Designing an antibody Fv against a DUF952 protein

The target was a DUF952 domain-containing protein from Anaerolineae, possibly a single domain of the full protein.

Target sequence: MNIYHIVTAGTWREALEYGTYNADTLKNEGFIHCCTLTQIAGVKEMWFKGISDLLQLEIDPQLLSSDLKYEDSHQTGELFPHIYGPLNLDAVIKVTVCE

Starting Fv: VH: QVQLQQSDAELVKPGASVKISCKASGYTFTDYIMHWVKQKPEQGLEWIGYIVPILDFTKYNEKFKGKATLTADKSSSTAYMQLNSLTSEDSAVYFCKMHGHGYWGQGTTLTVSS VL: DIVMTQSQKFMSTSLGNRVSVTCKASQNKKIYVAWFQQKPGQSPKTLIYSTSYRFSGVPDRFTGSGSGTDFTLTINNVQSEDLAEYFCQQSQGLPETFGGGTKLEIK

Structure prediction before any mutation:
């Protein structure tokens, strides 16, 4: 099952320049926050409301070079995928505008 | 069905420029990175670079900076590679390749002949 | 640059045999390898991605394996249509790089 990550276009451009995506949460929390397909709408409403210029990254977990764990870090009763390390760009198979 | 249809073979003189096209169909063009690859007979494959159509962003193999220019036309779902200041070393087959799942164009043969 | 080396340029086998095509990376990093098949006069076709996963429509007689710097494409029960050149590729380091190819001949 593919997983998803929401970023601004500016942040994604920086990742493309650098060669990997290193979300700020890697330094602060130790992992990159992702979601499943069914979780996207809730994550967007909760954390990205009123933010424009968003891209949705579709990630194939079989292509990840970093460890993937499903965890409930916000105690919602729901597990979210977390990437423990940099996101290699070849694992990002599709990028769409997040409306 | 995914298809990458490349422009026809080119015969050009040294010093000229050429623009090779790669028209995508069967998927949403702006969703995927497009790669370009060079193949010389008996010399194997070299990665030229990629374009990210949704951002109009390009990344190049250092060997091809100044030689190749990658562009995309989102309205026609077509990626382009322009090769400048052609020499015999540029004679090769050039492929476009869809990121991730590995669909390849049929190749475009470029012959640079004096 | 990460150099991908396919030490055997040519291999010859008979129908029904098992063959292994090897590929060695010049750096001991977390490398995942793709394998491509190129038949004479055709564009490359993806066989294997991420070292061991078959691309859609690829027969299960093609398997990929390896870790560290050493990677293998194994073709079981070789068929006449397997006459081709086989390339490995890494895409974790830029520039992306390909192995030099291994041409498989079928007697």
């Amino acid at each position: 099952m593919n997983i998803y990550h929401i970023v601004t276009a500016g942040t994604w451009r920086e990742a493309l320049e650098y060669g990997t995506y290193n979300a700020d949460t890697l330094k602060n929390e130790g992992f990159i926050h992702c979601c499943t397909l069914t979780q996207i709408a809730g994550v967007k409403e909760m954390w990205f409301k009123g933010i424009s210029d968003l891209l949705q990254l579709e990630i194939d977990p079989q292509l990840l070079s970093s460890d993937l764990k499903y965890e409930d870090s916000h105690q919602t009763g729901e597990l979210f995928p977390h990437i423990y390390g940099p996101l290699n760009l070849d694992a990002v198979i599709k990028v769409t505008v997040c409306e | 069905q995914v298809q990458l249809q490349q422009s026809d073979a080119e015969l050009v003189k040294p010093g000229a420029s050429v623009k090779i096209s790669c028209k995508a169909s069967g998927y949403t063009f702006t969703d995927y990175i497009m790669h370009w690859v060079k193949q010389k007979p008996e010399q194997g494959l070299e990665w030229i670079g990629y374009i990210v159509p949704i951002l109009d962003f390009t990344k190049y193999n250092e060997k091809f900076k100044g030689k190749a220019t990658l562009t995309a036309d989102k309205s026609s779902s077509t990626a382009y590679m322009q090769l400048n200041s052609l020499t015999s070393e540029d004679s090769a087959v050039y492929f476009c390749k869809m990121h991730g799942h590995g669909y390849w164009g049929q190749g475009t043969t470029l012959t640079v002949s004096s | 640059d990460i150099v991908m080396t396919q030490s055997q340029k040519f291999m010859s086998t008979s129908l029904g045999n098992r063959v292994s095509v090897t590929c060695k990376a010049s750096q001991n990093k977390k490398i995942y390898v793709a394998w491509f098949q190129q038949k004479p006069g055709q564009s490359p076709k993806t066989l294997i991605y991420s070292t061991s996963y078959r691309f859609s429509g690829v027969p299960d007689r093609f398997t990929g394996s390896g870790s560290g710097t050493d990677f293998t494409l194994t073709i079981n029960n070789v068929q006449s249509e397997d006459l081709a050149e086989y390339f490995c590729q890494q895409s974790q380091g830029l520039p992306e790089t390909f192995g030099g190819g291994t041409k498989l001949e079928i007697k």

The site spanned a helix bearing Trp12, Arg13, Leu16 and Glu17, a strand from Ile93 to Val97, and the helical and loop residues around Gln62 and Asp90. Numbering is sequential along each chain. Binder residues are marked VH or VL, and unmarked residues are the target's. All structures and binding effects described here were computed rather than measured. Each variant was compared with the incumbent, the best design up to that point.

The first variant had lysine in place of VH Tyr50, a CDR-H2 residue that grazed Leu16 and Leu89. It was inferior by the score. The lysine made no lasting target contact, although VL Gln92 gained packing against Asp90. A charge probably suited these leucines less well than an aromatic ring did.

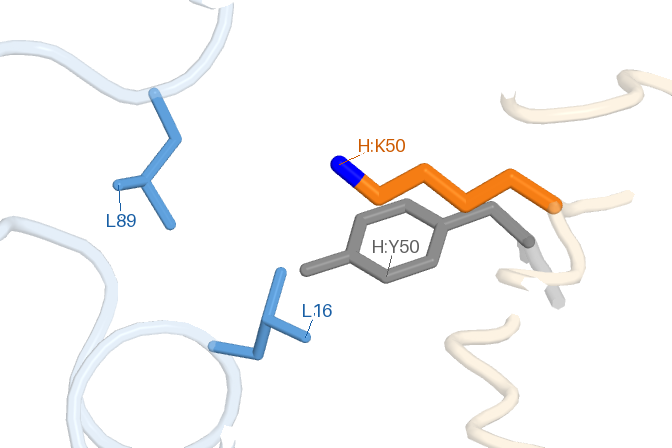
Lysine (new side chain, orange) in place of VH Tyr50 (old side chain, gray), with target Leu16 and Leu89 (blue). Each close-up shows one of several predicted models, with close polar atoms joined by dashes; some don't hold up in repeat predictions, and the text doesn't count them.

Next came valine in place of VH Tyr32, which lay against Ile93 and Lys94 from CDR-H1. The mutation was predicted to be beneficial, and this variant became the incumbent. Valine only brushed those residues, and the salt bridge from VH Asp31 to Lys94 disappeared. The contacts do not explain the gain, though a smaller side chain may have let the loop settle more easily.

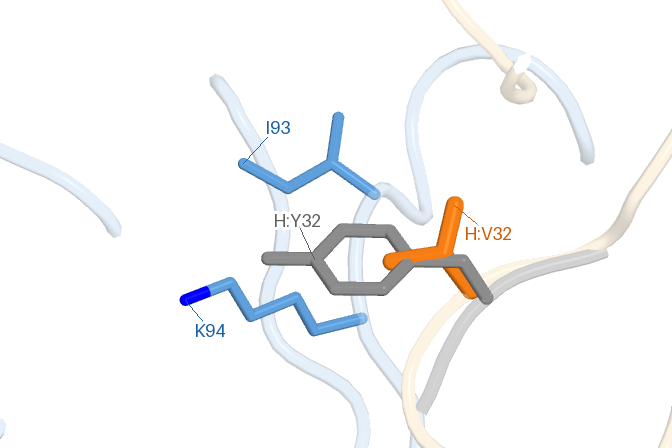
Valine in place of VH Tyr32, with Ile93 and Lys94.

Arginine was then tried in place of VH Phe57, whose ring rested on Arg13, Leu16 and Glu17. This variant came out far behind in the prediction. No reliable binding arrangement emerged. Arginine might have paired with Glu17, but it also removed a hydrophobic ring and brought positive charge near Arg13.

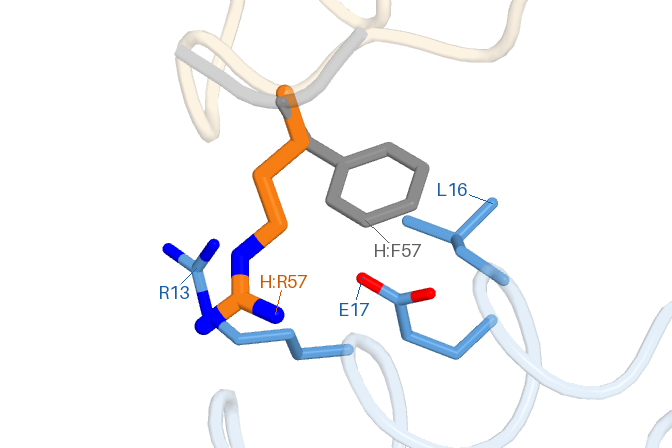
Arginine in place of VH Phe57, overlaid on the earlier design's pose, with Arg13, Leu16 and Glu17.

Another variant put tyrosine in place of VH Leu55, which packed against Trp12 and Arg13 and hydrogen-bonded to Arg13 through its own backbone. The change was predicted to be strongly deleterious. The complex could not be modelled with confidence, perhaps because the longer, rigid side chain did not fit against the helix.

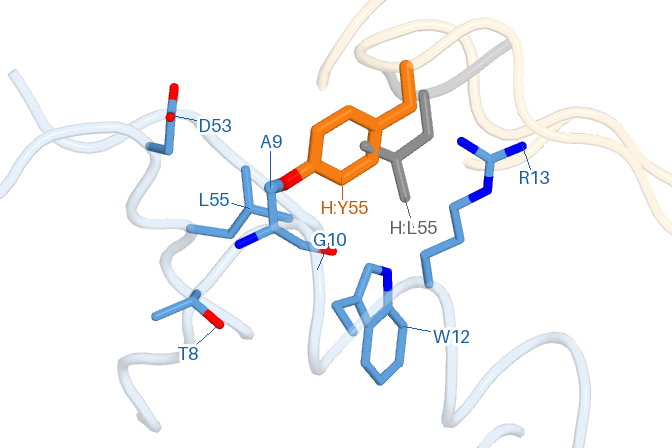
Tyrosine in place of VH Leu55, with target residues including Ala9, Trp12 and Arg13.

Isoleucine in place of VH Lys59 altered a residue in marginal contact with Leu16 and Glu17. The variant came out behind in the prediction. Isoleucine was equally peripheral. VH His101 and VL Tyr49 gained packing on Leu63, but the backbone hydrogen bond from VH Leu55 to Arg13 was lost, suggesting an unhelpful shift of CDR-H2.

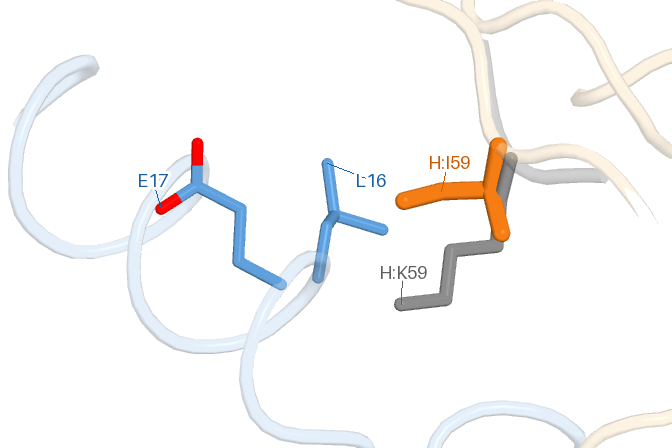
Isoleucine in place of VH Lys59, with Leu16 and Glu17.

In CDR-L2, serine was tested in place of VL Tyr53, which leaned on Gln62. The mutation was predicted to be neutral, and the incumbent stayed. Serine scarcely reached Gln62, so the ring's packing there apparently contributed little.

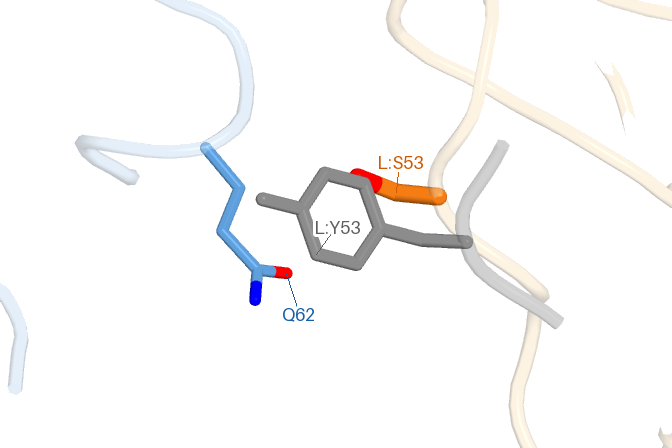
Serine in place of VL Tyr53, with Gln62.

Methionine in place of VH Phe57 returned to the ring that covered Arg13, Leu16 and Glu17. By the score, this variant was inferior. Methionine kept those partners, while VL Tyr32 exchanged packing on Leu63 for packing on Ser65. A flexible chain presumably covered the helix less effectively than a flat ring.

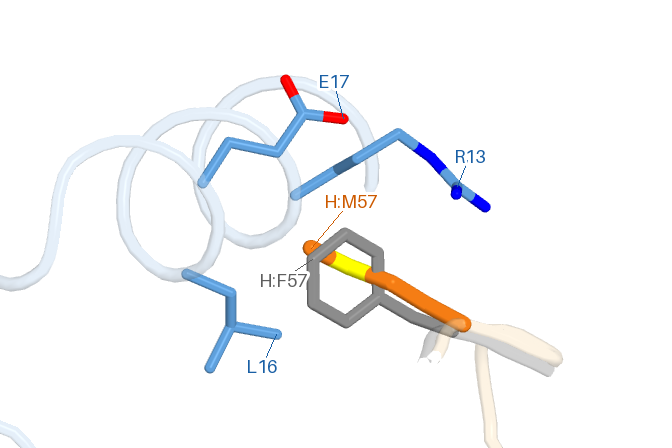
Methionine in place of VH Phe57, with Arg13, Leu16 and Glu17.

Leucine was also tried in place of VH Phe57, at the same helical patch. It came out far behind in the prediction, with no dependable placement on the target. Since arginine, methionine and leucine all trailed phenylalanine, the position seemed to need aromatic shape as well as hydrophobicity.

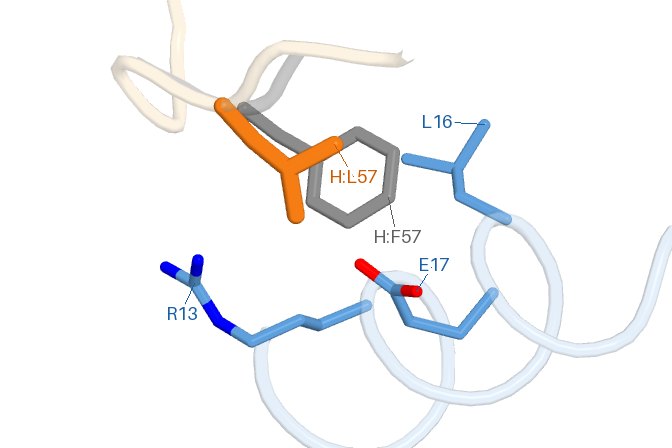
Leucine in place of VH Phe57, with Arg13, Leu16 and Glu17.

Glutamate in place of VH Tyr50 changed the ring at the edge of Leu16 and Leu89. The variant was greatly inferior by the score, and its binding mode was uncertain. Charges of both signs had now lost to tyrosine, which suggested a nonpolar setting or a role for the ring in supporting the Fv itself.

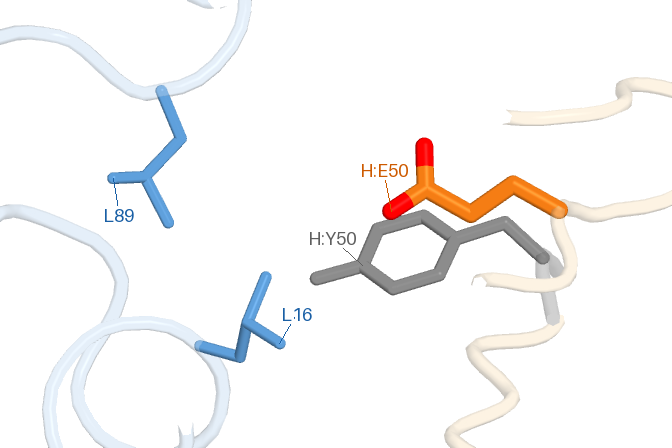
Glutamate in place of VH Tyr50, with Leu16 and Leu89.

In CDR-H3, tryptophan was put in place of VH His99, which hydrogen-bonded to the backbone of Leu89 and Val92 and packed against Asp90. This was predicted to be strongly deleterious. Tryptophan rested on Leu89 and Asp90 but lost the hydrogen bonds, and VL Tyr32 again traded Leu63 for Ser65. Added bulk apparently could not replace histidine's well-placed polar ring.

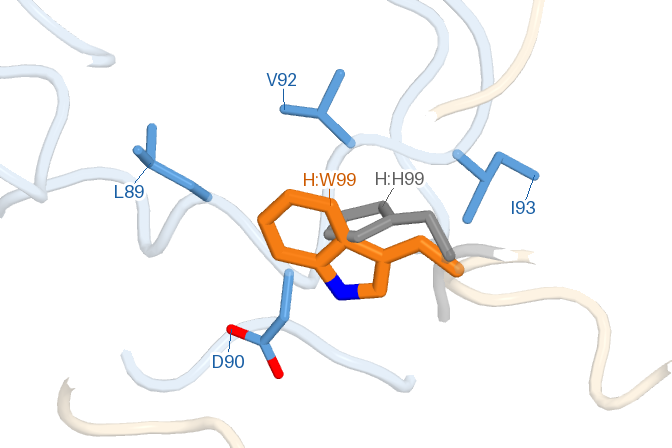
Tryptophan in place of VH His99, with Leu89, Asp90, Val92 and Ile93.

The next variant had glutamate in place of VH Asp31, which packed on Lys94 and Thr96 and shared a backbone-to-backbone hydrogen bond with Val95. It was superior by the score and became the incumbent, keeping VH Val32. The contacts were unchanged and leave the gain unexplained, although the extra methylene may have fitted the strand better.

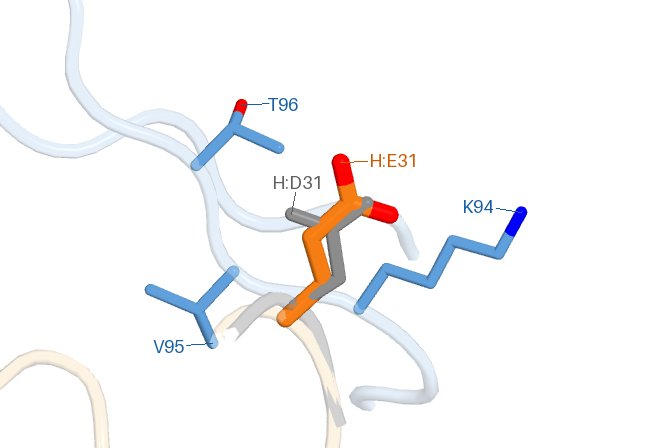
Glutamate in place of VH Asp31, with Lys94, Val95 and Thr96.

Asparagine was then put in place of VH Ile54, which nestled against the target's Leu55, Val95, Thr96 and Val97. The prediction left this variant far behind. Asparagine hydrogen-bonded to the Val95 backbone, and VH Glu31 gained packing on Val95 and a hydrogen bond to Thr96. These additions probably could not repay the loss of isoleucine's packing on a largely hydrophobic patch.

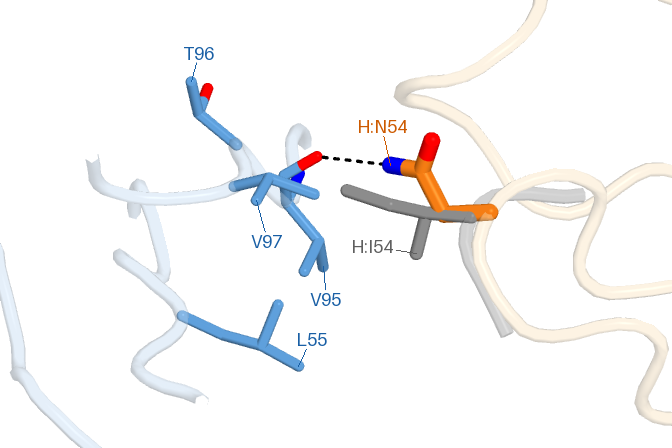
Asparagine in place of VH Ile54, with target Leu55, Val95, Thr96 and Val97.

Tyrosine in place of VH Val32, which lightly touched Ile93 and Lys94, restored the starting residue, now beside VH Glu31. The variant was much inferior by the score. Tyrosine packed on Ile93 and Lys94 again, VH Glu31 formed a salt bridge with Lys94, and VL Gln92 hydrogen-bonded to Asp90. However, VH His99 lost its bond to the Leu89 backbone. The ring may have disturbed the seating of CDR-H3, which would fit valine's lead with either acidic neighbour.

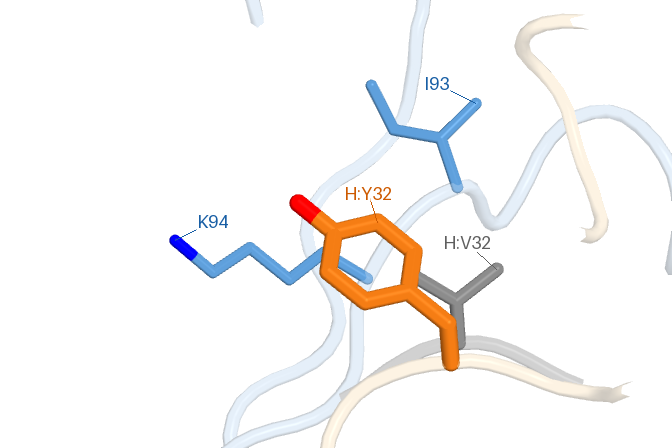
Tyrosine in place of VH Val32, with Ile93 and Lys94.

Isoleucine in place of VH Pro53 changed a CDR-H2 residue with no persistent target contact. The mutation was predicted to be highly deleterious, and the modelled pose was unreliable. Proline restricts the backbone and probably held the loop so that VH Ile54, VH Leu55 and VH Phe57 could reach their partners.

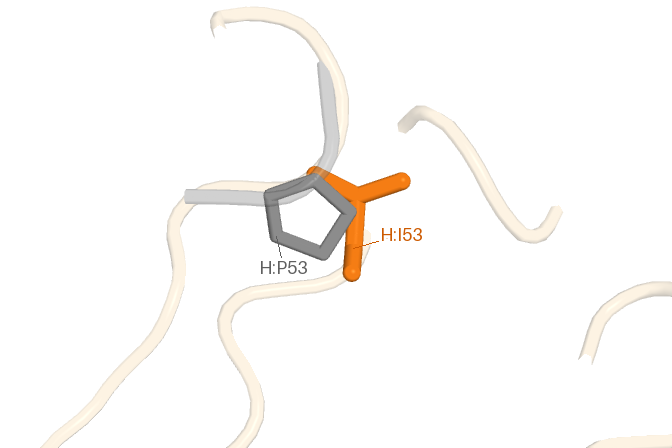
Isoleucine in place of VH Pro53, with no target residue near enough to be drawn.

In CDR-L1, aspartate was tried in place of VL Tyr32, which packed against Leu64. The variant came out about level in the prediction and was not retained. Aspartate only skimmed Leu64 and Ser65, while VL Gln92 gained packing on Asn88. The ring seemed dispensable, or its loss was offset.

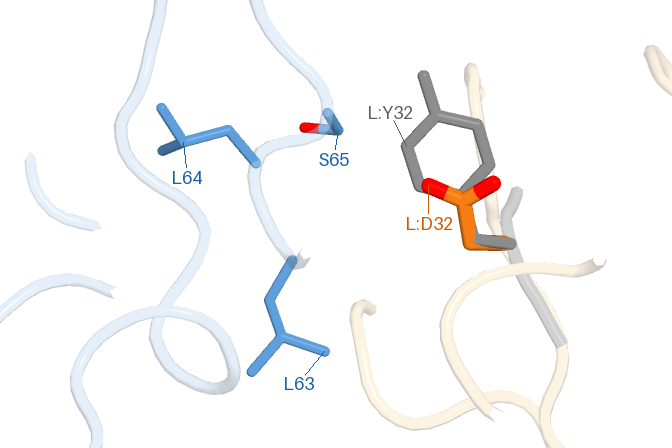
Aspartate in place of VL Tyr32, with Leu63, Leu64 and Ser65.

Threonine in place of VL Ser50 modified a CDR-L2 residue that hydrogen-bonded to the Gln62 backbone. The change was predicted to be neutral, so the incumbent stood. Threonine kept the bond and added packing on Gln62 and Leu63, suggesting that its methyl group fitted but offered little.

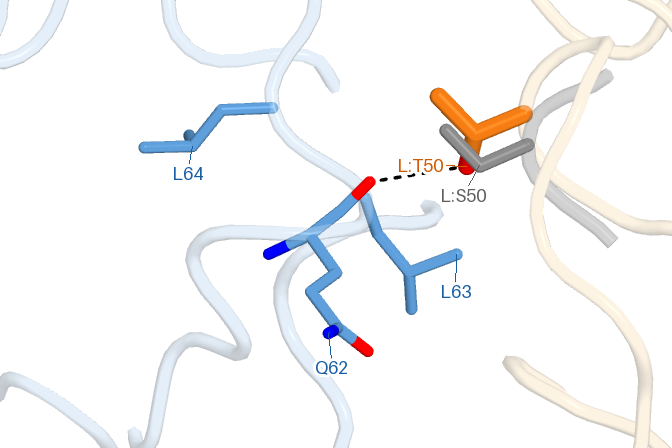
Threonine in place of VL Ser50, with Gln62, Leu63 and Leu64.

The best design overall carried glutamate in place of VH Asp31 and valine in place of VH Tyr32. It came out far ahead of the start in the prediction, with a confidently modelled interface.

Final Fv: VH: QVQLQQSDAELVKPGASVKISCKASGYTFTEVIMHWVKQKPEQGLEWIGYIVPILDFTKYNEKFKGKATLTADKSSSTAYMQLNSLTSEDSAVYFCKMHGHGYWGQGTTLTVSS VL: DIVMTQSQKFMSTSLGNRVSVTCKASQNKKIYVAWFQQKPGQSPKTLIYSTSYRFSGVPDRFTGSGSGTDFTLTINNVQSEDLAEYFCQQSQGLPETFGGGTKLEIK

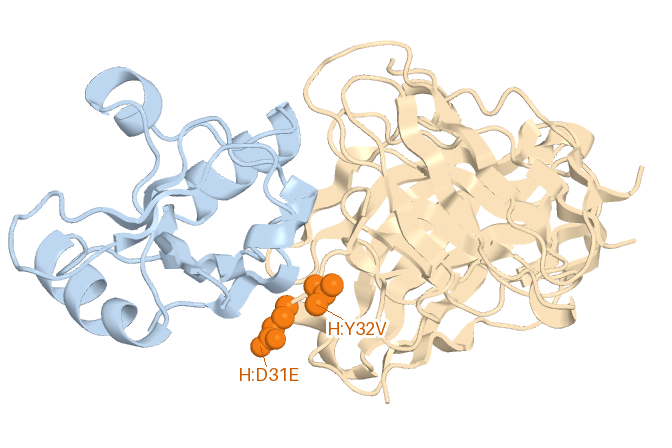
The final complex, with the target in pale blue, the binder in pale orange and the side chains that differ from the start as orange spheres.

Against this target, the predictions favored a nonpolar CDR-H2, with VH Ile54 on the strand near Val95 and Val97, VH Leu55 against Trp12 and Arg13, and aromatic VH Phe57 across the helix. They also favored keeping VH Pro53, VH Tyr50 beside Leu16, and VH Lys59, which hydrogen-bonded to the Glu17 backbone in the final model. Along the strand they preferred VH Glu31 beside a compact VH Val32, with VH His99 bonding to the backbone of Leu89 and Val92. The VL positions tested near Gln62 and Leu64 were more tolerant. The predictions disfavored charge at VH 50 or 57, a polar side chain at VH 54, and larger rings at VH 32, 55 or 99, even where these brought new contacts.